User: The target is a NIPSNAP domain-containing protein: MKKAITNFAISFILLISGANISFAQTDRPYKDGPIWQVQFVHTKPGMTDLYLKNLSEGWIKQMRAAKDAGLIMDYKILSAEPASENDWDLLLMYEFKNYAMLDGAREKMEAIDKKVFNATPETQHSNAVSRNDLRTLQGGRLTQELDFK

The starting minibinder is: DLTEEEREAKREFEKDMDKLMAEVLGKILTDEEIDKIKEQGKKLIENSKDYKFLKKVLDGFVLEIYMQQII

This is the structural model for those sequences.
């Protein structure tokens, strides 16, 4: 968990850097589209199917409910051959309509989770720790679709 | 120099950032790691005046930390 938070903090700094790169002109060849939060996951050897089953009972239920509530537009899991032994092999992705949807999004997601899961914060933490046997979290990145004209 | 609207947005962003540092990152990272993040972030933030946008990005980061308990 510390590595993933550290990697995500580095990714957050990189996102701020991208926000400072000004190309916001009215005559651009594209429009800003929806945004995707992408999570990079490395499954441990032999554990991929167990991790995917765990996702079906947790994150997928959360994503389905968040989509039904209109908080997110869609969600995806992409599977890939890792570029090296310790590289990611799953992307867990969810899509917001625009940056305004991020306002208070944690609280909105917590509210969805109370409806979907019957778990205390302590149980959620314990479940997160036990998932370390199945995979390593490698951070995330907030991305944006560019809709070319 | 910042307008009053920009100063208010900056105060709100800094308030949310301080809360994140104290309540979440301070429990996971060393003081040295936090100081490095603050210094790098300060440099980038000083080059940007769009604090309303930065606050949205920060809210996304706060959500992402929460999501790590689920994935």
């Amino acid at each position: 968990m510390k590595k993933a938070i550290t990697n995500f903090a580095i990714s957050f700094i990189l996102l701020i850097s991208g926000a400072n790169i000004s190309f916001a002109q009215t005559d651009r060849p594209y429009k800003d589209g929806p945004i995707w939060q992408v999570q990079f996951v490395h499954t441990k050897p032999g554990m991929t199917d167990l991790y995917l089953k765990n996702l079906s009972e947790g994150w997928i239920k959360q994503m389905r409910a968040a989509k039904d509530a209109g908080l997110i537009m869609d969600y995806k899991i992409l599977s890939a051959e890792p570029a090296s032994e310790n590289d990611w092999d799953l992307l867990l992705m969810y899509e917001f309509k625009n940056y305004a949807m991020l306002d208070g999004a944690r609280e909105k997601m917590e509210a969805i989770d109370k409806k979907v899961f019957n778990a205390t914060p302590e149980t959620q933490h314990s479940n997160a720790v036990s998932r370390n046997d199945l995979r390593t979290l490698q951070g995330g990145r907030l991305t944006q679709e560019l809709d070319f004209k | 120099d910042l307008t009053e609207e920009e100063r208010e947005a900056k105060r709100e962003f800094e308030k949310d950032m301080d809360k994140l540092m104290a309540e979440v990152l301070g429990k996971i990272l060393t003081d040295e790691e936090i100081d490095k993040i603050k210094e790098q972030g300060k440099k980038l933030i000083e080059n940007s005046k769009d604090y309303k946008f930065l606050k949205k990005v920060l809210d996304g980061f706060v959500l992402e930390i929460y999501m790590q308990q689920i994935i």

All structures and binding effects here come from computational prediction, not laboratory measurement.

The first design swaps the binder's L to T at position 54 and L to F at position 63. Is it predicted to be stronger, weaker or unchanged?

Expert: Stronger, by prediction. Both swaps sit in helix 3. T54 loses the leucine's contact with target I16, while F63 keeps the same target neighbours, Y94, F96, A105, R106 and M109, a largely hydrophobic pocket. The binder shifts, moving its I28 from target K2 and I5 to H125, A128 and V129. Neither swap can be credited alone, and both enter the current lead.

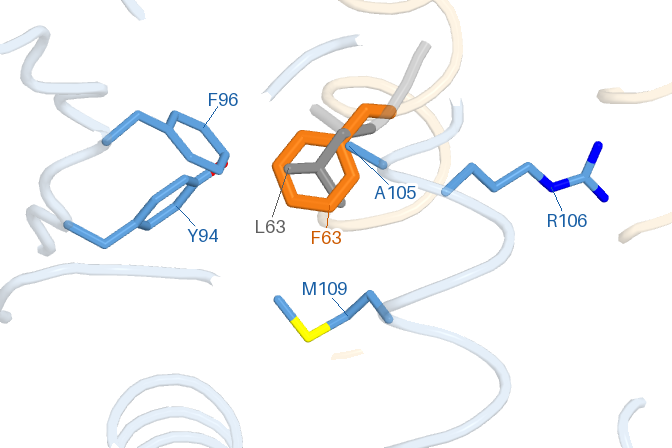
L to F at position 63, with the old side chain gray, the new one orange, and target Y94, F96, A105, R106 and M109 blue. Only one of the repeated predictions is pictured each time, with dashes for its possible hydrogen bonds; the discussion ignores those that don't recur across predictions.

User: With E to D at position 14, Y to R at position 66 and I to F at position 70, is modelled binding tighter than the current lead's?

Expert: No, it is predicted to be far looser. Binder Y66 hydrogen-bonds to target D113 and Q124, I70 rests against target W59 and Q62, and E14 only grazes the target. The variant has no reliable pose, so lost fit at 66 and 70 is only a possible cause.

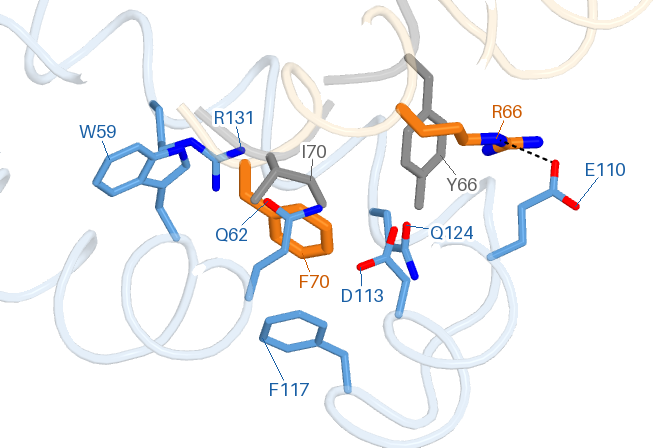
I to F at position 70 and Y to R at position 66, with target W59, Q62, D113 and Q124.

User: Briefly, how do F to L at position 53 and F to Y at position 63 change binding?

Expert: They severely erode predicted binding. Binder F53 touches target I16, and F63 occupies the pocket by target Y94 and F96. Burying a hydroxyl there could be costly, but the variant cannot be placed with confidence, and L53 may share the blame.

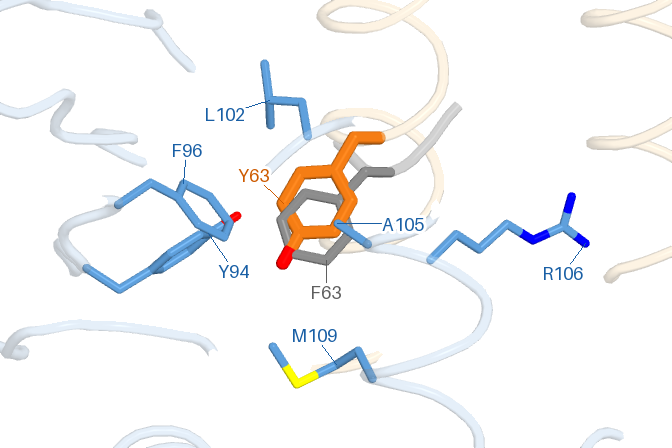
F to Y at position 63, with target Y94, F96 and M109.

User: True or false: V to M at position 57, Y to I at position 66 and I to L at position 71 leave predicted binding below the current lead's.

Expert: True, it is expected to bind far less well. Binder V57 meets target F12, Y66 bonds to target D113, and I71 nestles among target Q39, W59, L92 and L137. Isoleucine cannot reproduce tyrosine's side-chain hydrogen bonds, though no dependable pose emerges to support that explanation.

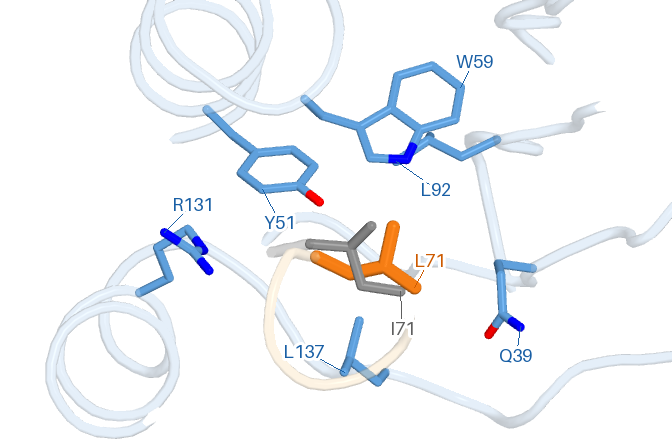
I to L at position 71, with target Q39, W59, L92 and L137.

User: Do F to H at position 63 and Y to H at position 66 reduce affinity?

Expert: Yes, computed affinity falls sharply. In a shifted pose, binder H63 gains a hydrogen bond to target Y94 but loses R106 and M109. Binder H66 gives up target M109 and the bonds to D113 and Q124. The histidines may be too small and polar here.

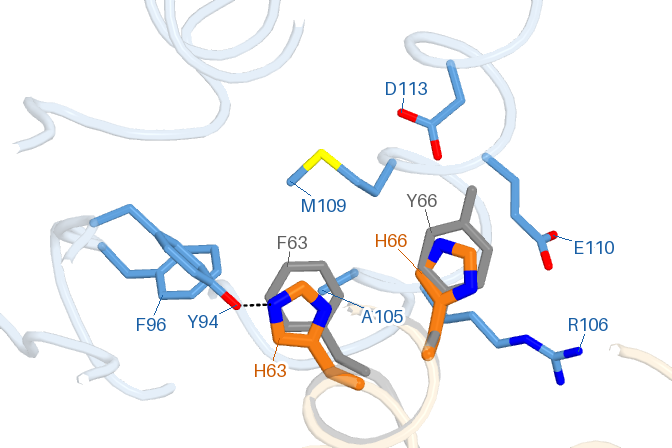
F to H at position 63 and Y to H at position 66, with target Y94, R106, M109 and D113.

User: Do D to Q at position 1 and Q to V at position 69 make the binder stickier?

Expert: No, less sticky in the prediction. Position 1 has no lasting contact either way. Binder V69 keeps the backbone bond to target R131 but trades a hydrogen bond with Q124 for simple packing. That loss may matter, although the pose also moves.

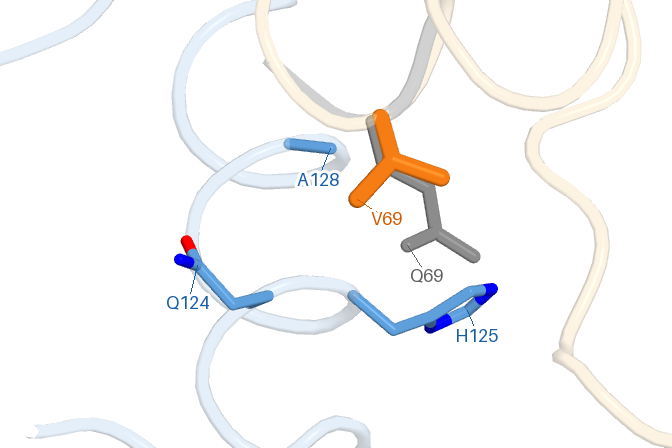
Q to V at position 69, with target Q124, H125 and A128.

User: Stronger, weaker or unchanged: D to S at position 1, M to R at position 67 and I to L at position 70?

Expert: Much weaker, as modelled. Binder M67 lies against target Q62, Y94 and M109, with I70 beside target W59. Arginine would bring a charge into fairly greasy surroundings, a plausible penalty, but there is no trustworthy new pose to inspect.

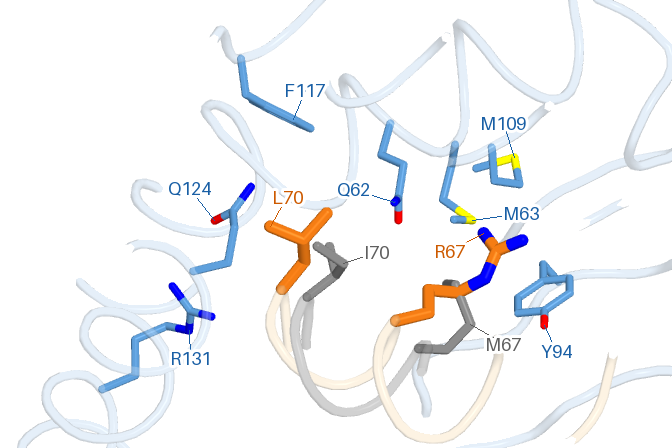
I to L at position 70 and M to R at position 67, with target Q62, Y94 and M109.

User: Do M to W at position 21, D to S at position 59 and M to Y at position 67 give tighter binding than the current lead?

Expert: No, predicted binding is much looser. Binder W21 reaches target Y99 and L142, S59 replaces a like-charge pairing with a hydrogen bond to target D103, and Y67 bonds to target W59. These look helpful and don't explain the drop. Losing the bond from binder D59 to target G104, or from binder I28 to target H125 as the pose shifts, may contribute.

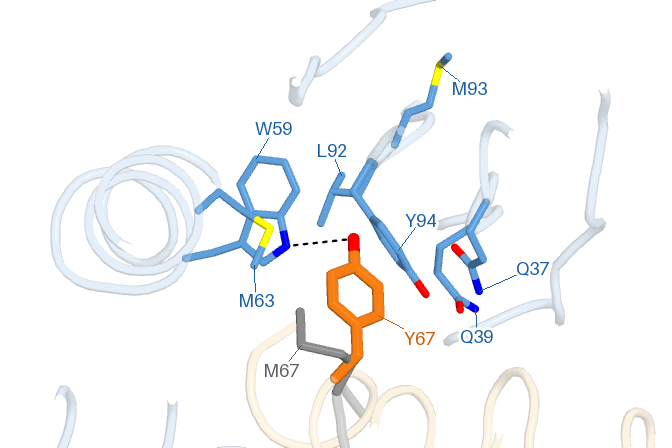
M to Y at position 67, with target W59, M63 and Y94.

User: How is binding affected by L to F at position 29, D to E at position 59 and Q to E at position 69?

Expert: It erodes badly in the prediction. Binder L29 only brushes target H125, while D59 bonds to the backbone of target G104 and Q69 to target Q124. A longer acid at 59 or a new charge at 69 might upset these bonds, but the variant's placement is uncertain.

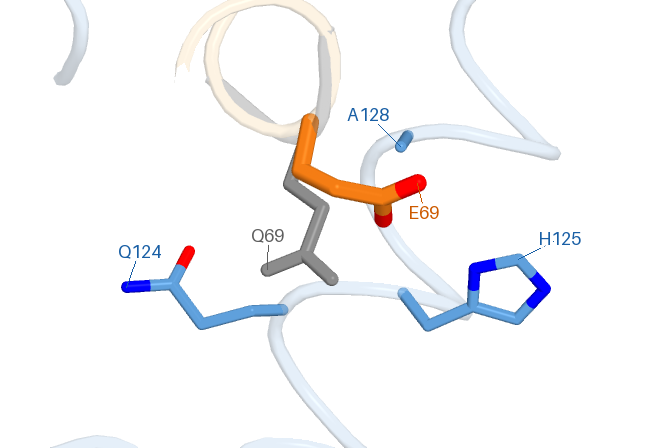
Q to E at position 69, with target Q124, H125 and A128.

User: True or false: with G to D at position 60 and I to V at position 71, modelled binding falls short of the current lead's.

Expert: True, it is predicted to fall far short. The smaller binder V71 loses target W59 and a backbone bond to Y51. Binder D60 sets a charge against hydrophobic target L102, and the pose moves. Either swap could be costly.

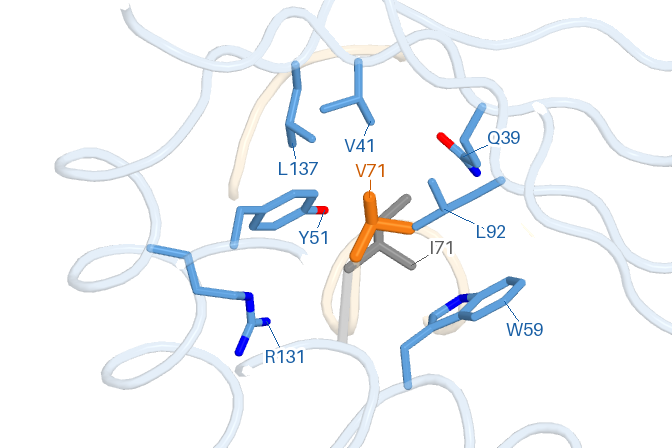
I to V at position 71, with target Y51, W59, L92 and L137.

User: Do D to K at position 31 and I to F at position 70 lower affinity?

Expert: Yes, they lower predicted affinity. Binder K31 removes a like-charge pairing with target E110 but finds no stable partner. Binder F70 moves toward target D113 and F117, losing W59 and the backbone bond to R131. The ring may be too bulky for isoleucine's place.

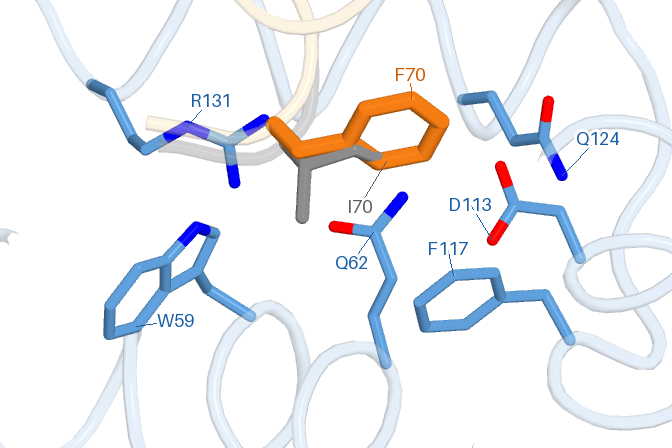
I to F at position 70, with target W59, D113, F117 and R131.

User: Is the binder stickier with F to I at position 63 and E to V at position 64?

Expert: No, it is modelled as far less sticky. Binder F63 fills its pocket and E64 hydrogen-bonds to target Q37. Valine cannot make that bond, and both replacements are beta-branched, which helices tend to disfavour. Without a credible pose, these remain inferences.

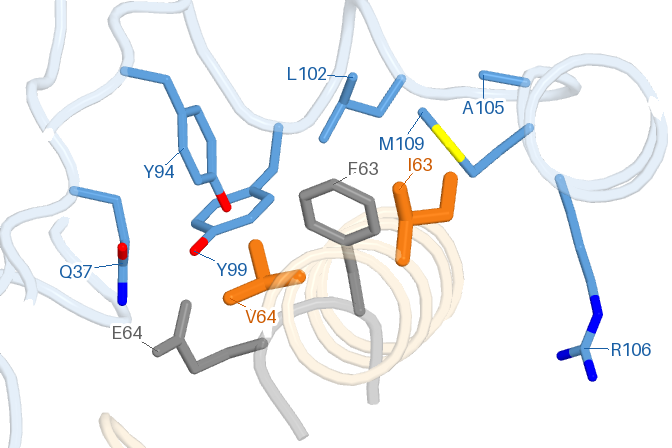
F to I at position 63 and E to V at position 64, with target Q37, Y94 and M109.

User: Sort M to K at position 17 with T to L at position 54: stronger, weaker or unchanged?

Expert: Much stronger, by prediction, and this becomes the current lead. Local contacts don't explain it: binder K17 sits near the like-charged target R141, and the restored L54 makes no persistent contact. The binder repositions, however, bringing its D1 and L2 into hydrogen bonds with target D32, which may contribute.

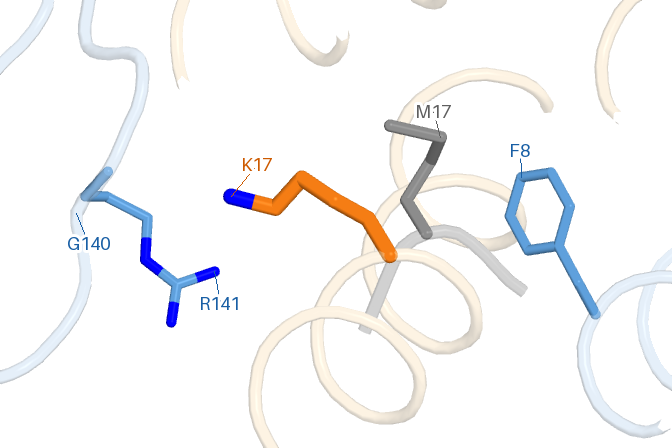
M to K at position 17, with the old binder laid onto the new pose near target F8, G140 and R141.

User: Does binding tighten with K to V at position 49, E to G at position 64 and Q to K at position 68?

Expert: No, computed binding loosens greatly. Position 49 is peripheral. Binder G64 and K68 both bond to target Q39, but E64's contact with target Q37 and bond to G140 disappear. Glycine may also destabilize the helix, and the shifted pose separates binder D1 from target D32.

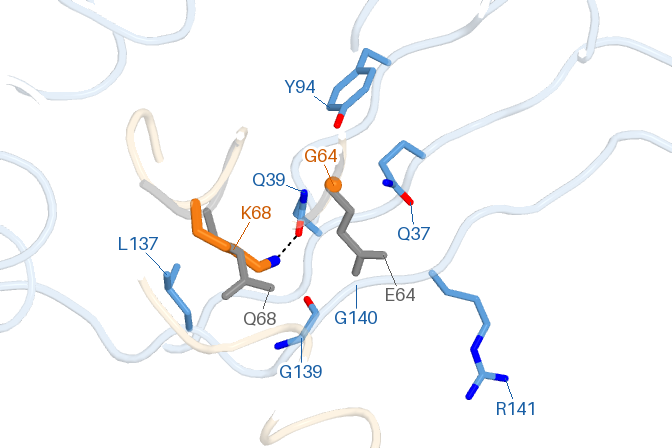
Q to K at position 68 and E to G at position 64, with target Q37, Q39, L137 and G140.

User: What do L to Y at position 20 and D to E at position 35 do to binding?

Expert: They erode predicted binding. Binder Y20 keeps target F8 and adds A4 and N7. Binder E35 retains the salt bridge to target R106 but also approaches E107, so repulsion is one possible cause.

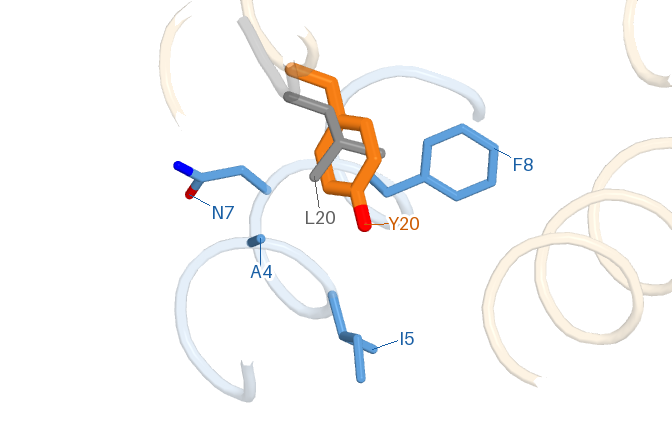
L to Y at position 20, with target A4, N7 and F8.

User: True or false: D to E at position 1, E to D at position 14 and D to N at position 16 weaken predicted binding.

Expert: False; it is expected to bind about as well. Binder E1 preserves the contacts with target D32, D14 just skims target R141, and N16 loses a hydrogen bond to target S11. These mild swaps seem tolerated but are not carried forward.

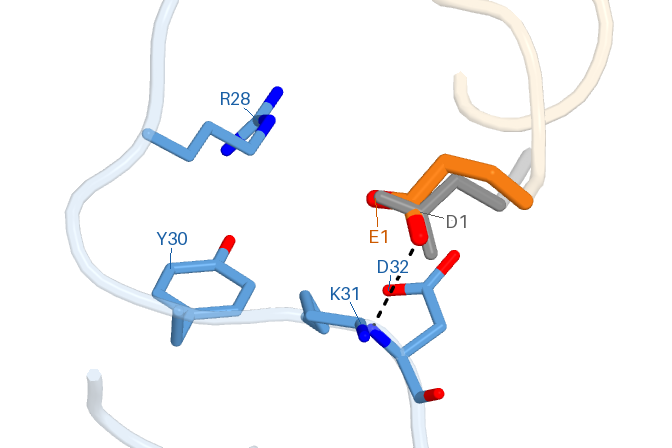
D to E at position 1, with target R28 and D32.

User: Is affinity reduced by I to T at position 28 and L to W at position 44?

Expert: No, modelled affinity stays about level. Binder T28 still lies against target H125, A128 and V129. Binder W44 loses the leucine's contacts with target A9 and F12, suggesting that they are dispensable. The current lead stands.

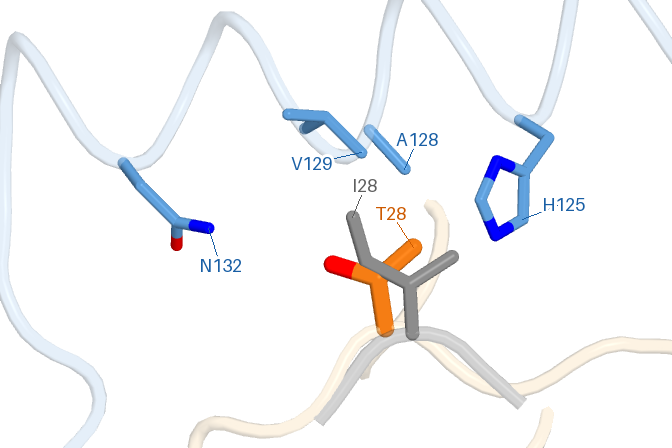
I to T at position 28, with target H125, A128 and V129.

User: Do F to L at position 63, I to V at position 65 and Q to M at position 68 make it stickier?

Expert: Yes, stickier by prediction, making this the current lead. Binder L63 keeps the same pocket, V65 stays off the target, and M68 offers target L137 a greasier partner than glutamine. Binder M67 and I70 also gain contact with target W59. Better hydrophobic packing is plausible, though no swap is isolated.

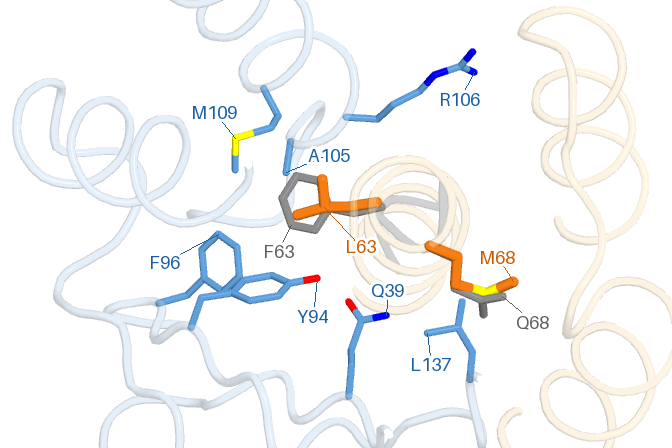
F to L at position 63 and Q to M at position 68, with target Y94, F96, M109 and L137.

User: Stronger, weaker or unchanged: D to N at position 18 and D to L at position 35?

Expert: Essentially unchanged in the prediction, so the current lead stays. The salt bridges from binder D18 to target R141 and binder D35 to target R106 both vanish. They may add little, as is common for charge pairs exposed to water.

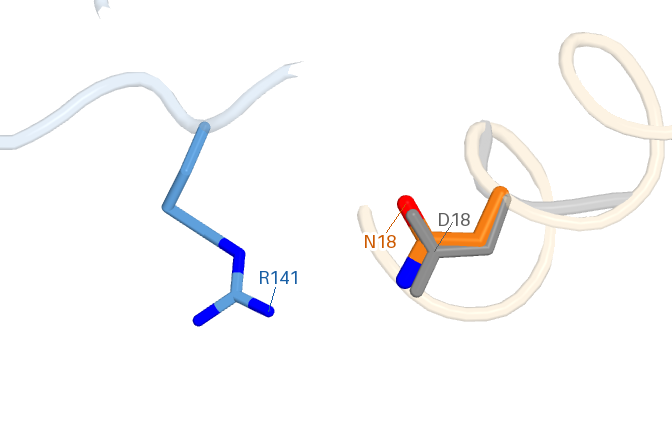
D to N at position 18, with target R141.

User: Which design is best overall, and what does this target want from a binder?

Expert: The best is the current lead: DLTEEEREAKREFEKDKDKLMAEVLGKILTDEEIDKIKEQGKKLIENSKDYKFLKKVLDGFVLEVYMMQII

Its predicted binding is far better than the starting design's, with a confidently modelled interface. The net swaps are M to K at position 17, I to V at position 65 and Q to M at position 68.

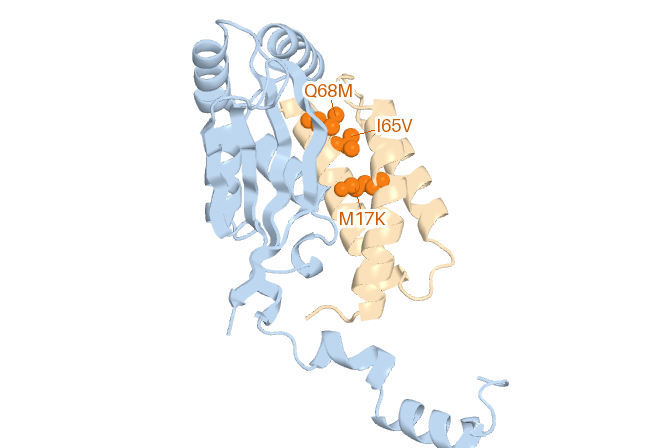
The final complex, with the target pale blue, the binder pale orange and side chains that differ from the start as orange spheres.

The predictions favour an interface carried by helix 3 and the binder's tail. They favour leucine or phenylalanine at 63 for the pocket by target Y94 and F96, tyrosine at 66 for target D113, and methionine at 67 and 68 for target W59 and L137. Isoleucines at 70 and 71 cover target W59 while their backbones bond to target R131, Y51 and R135. Binder D59, E64 and Q69 supply hydrogen bonds worth keeping.

Designs fare worse with polar rings or isoleucine at 63, valine or glycine at 64, arginine or tyrosine at 67, or any tested replacement at 59, 66, 69, 70 or 71. Those swaps come in groups, so individual blame is uncertain. The predictions allow more freedom at binder positions 18, 28 and 44, and favour preserving side-chain shape at the tail.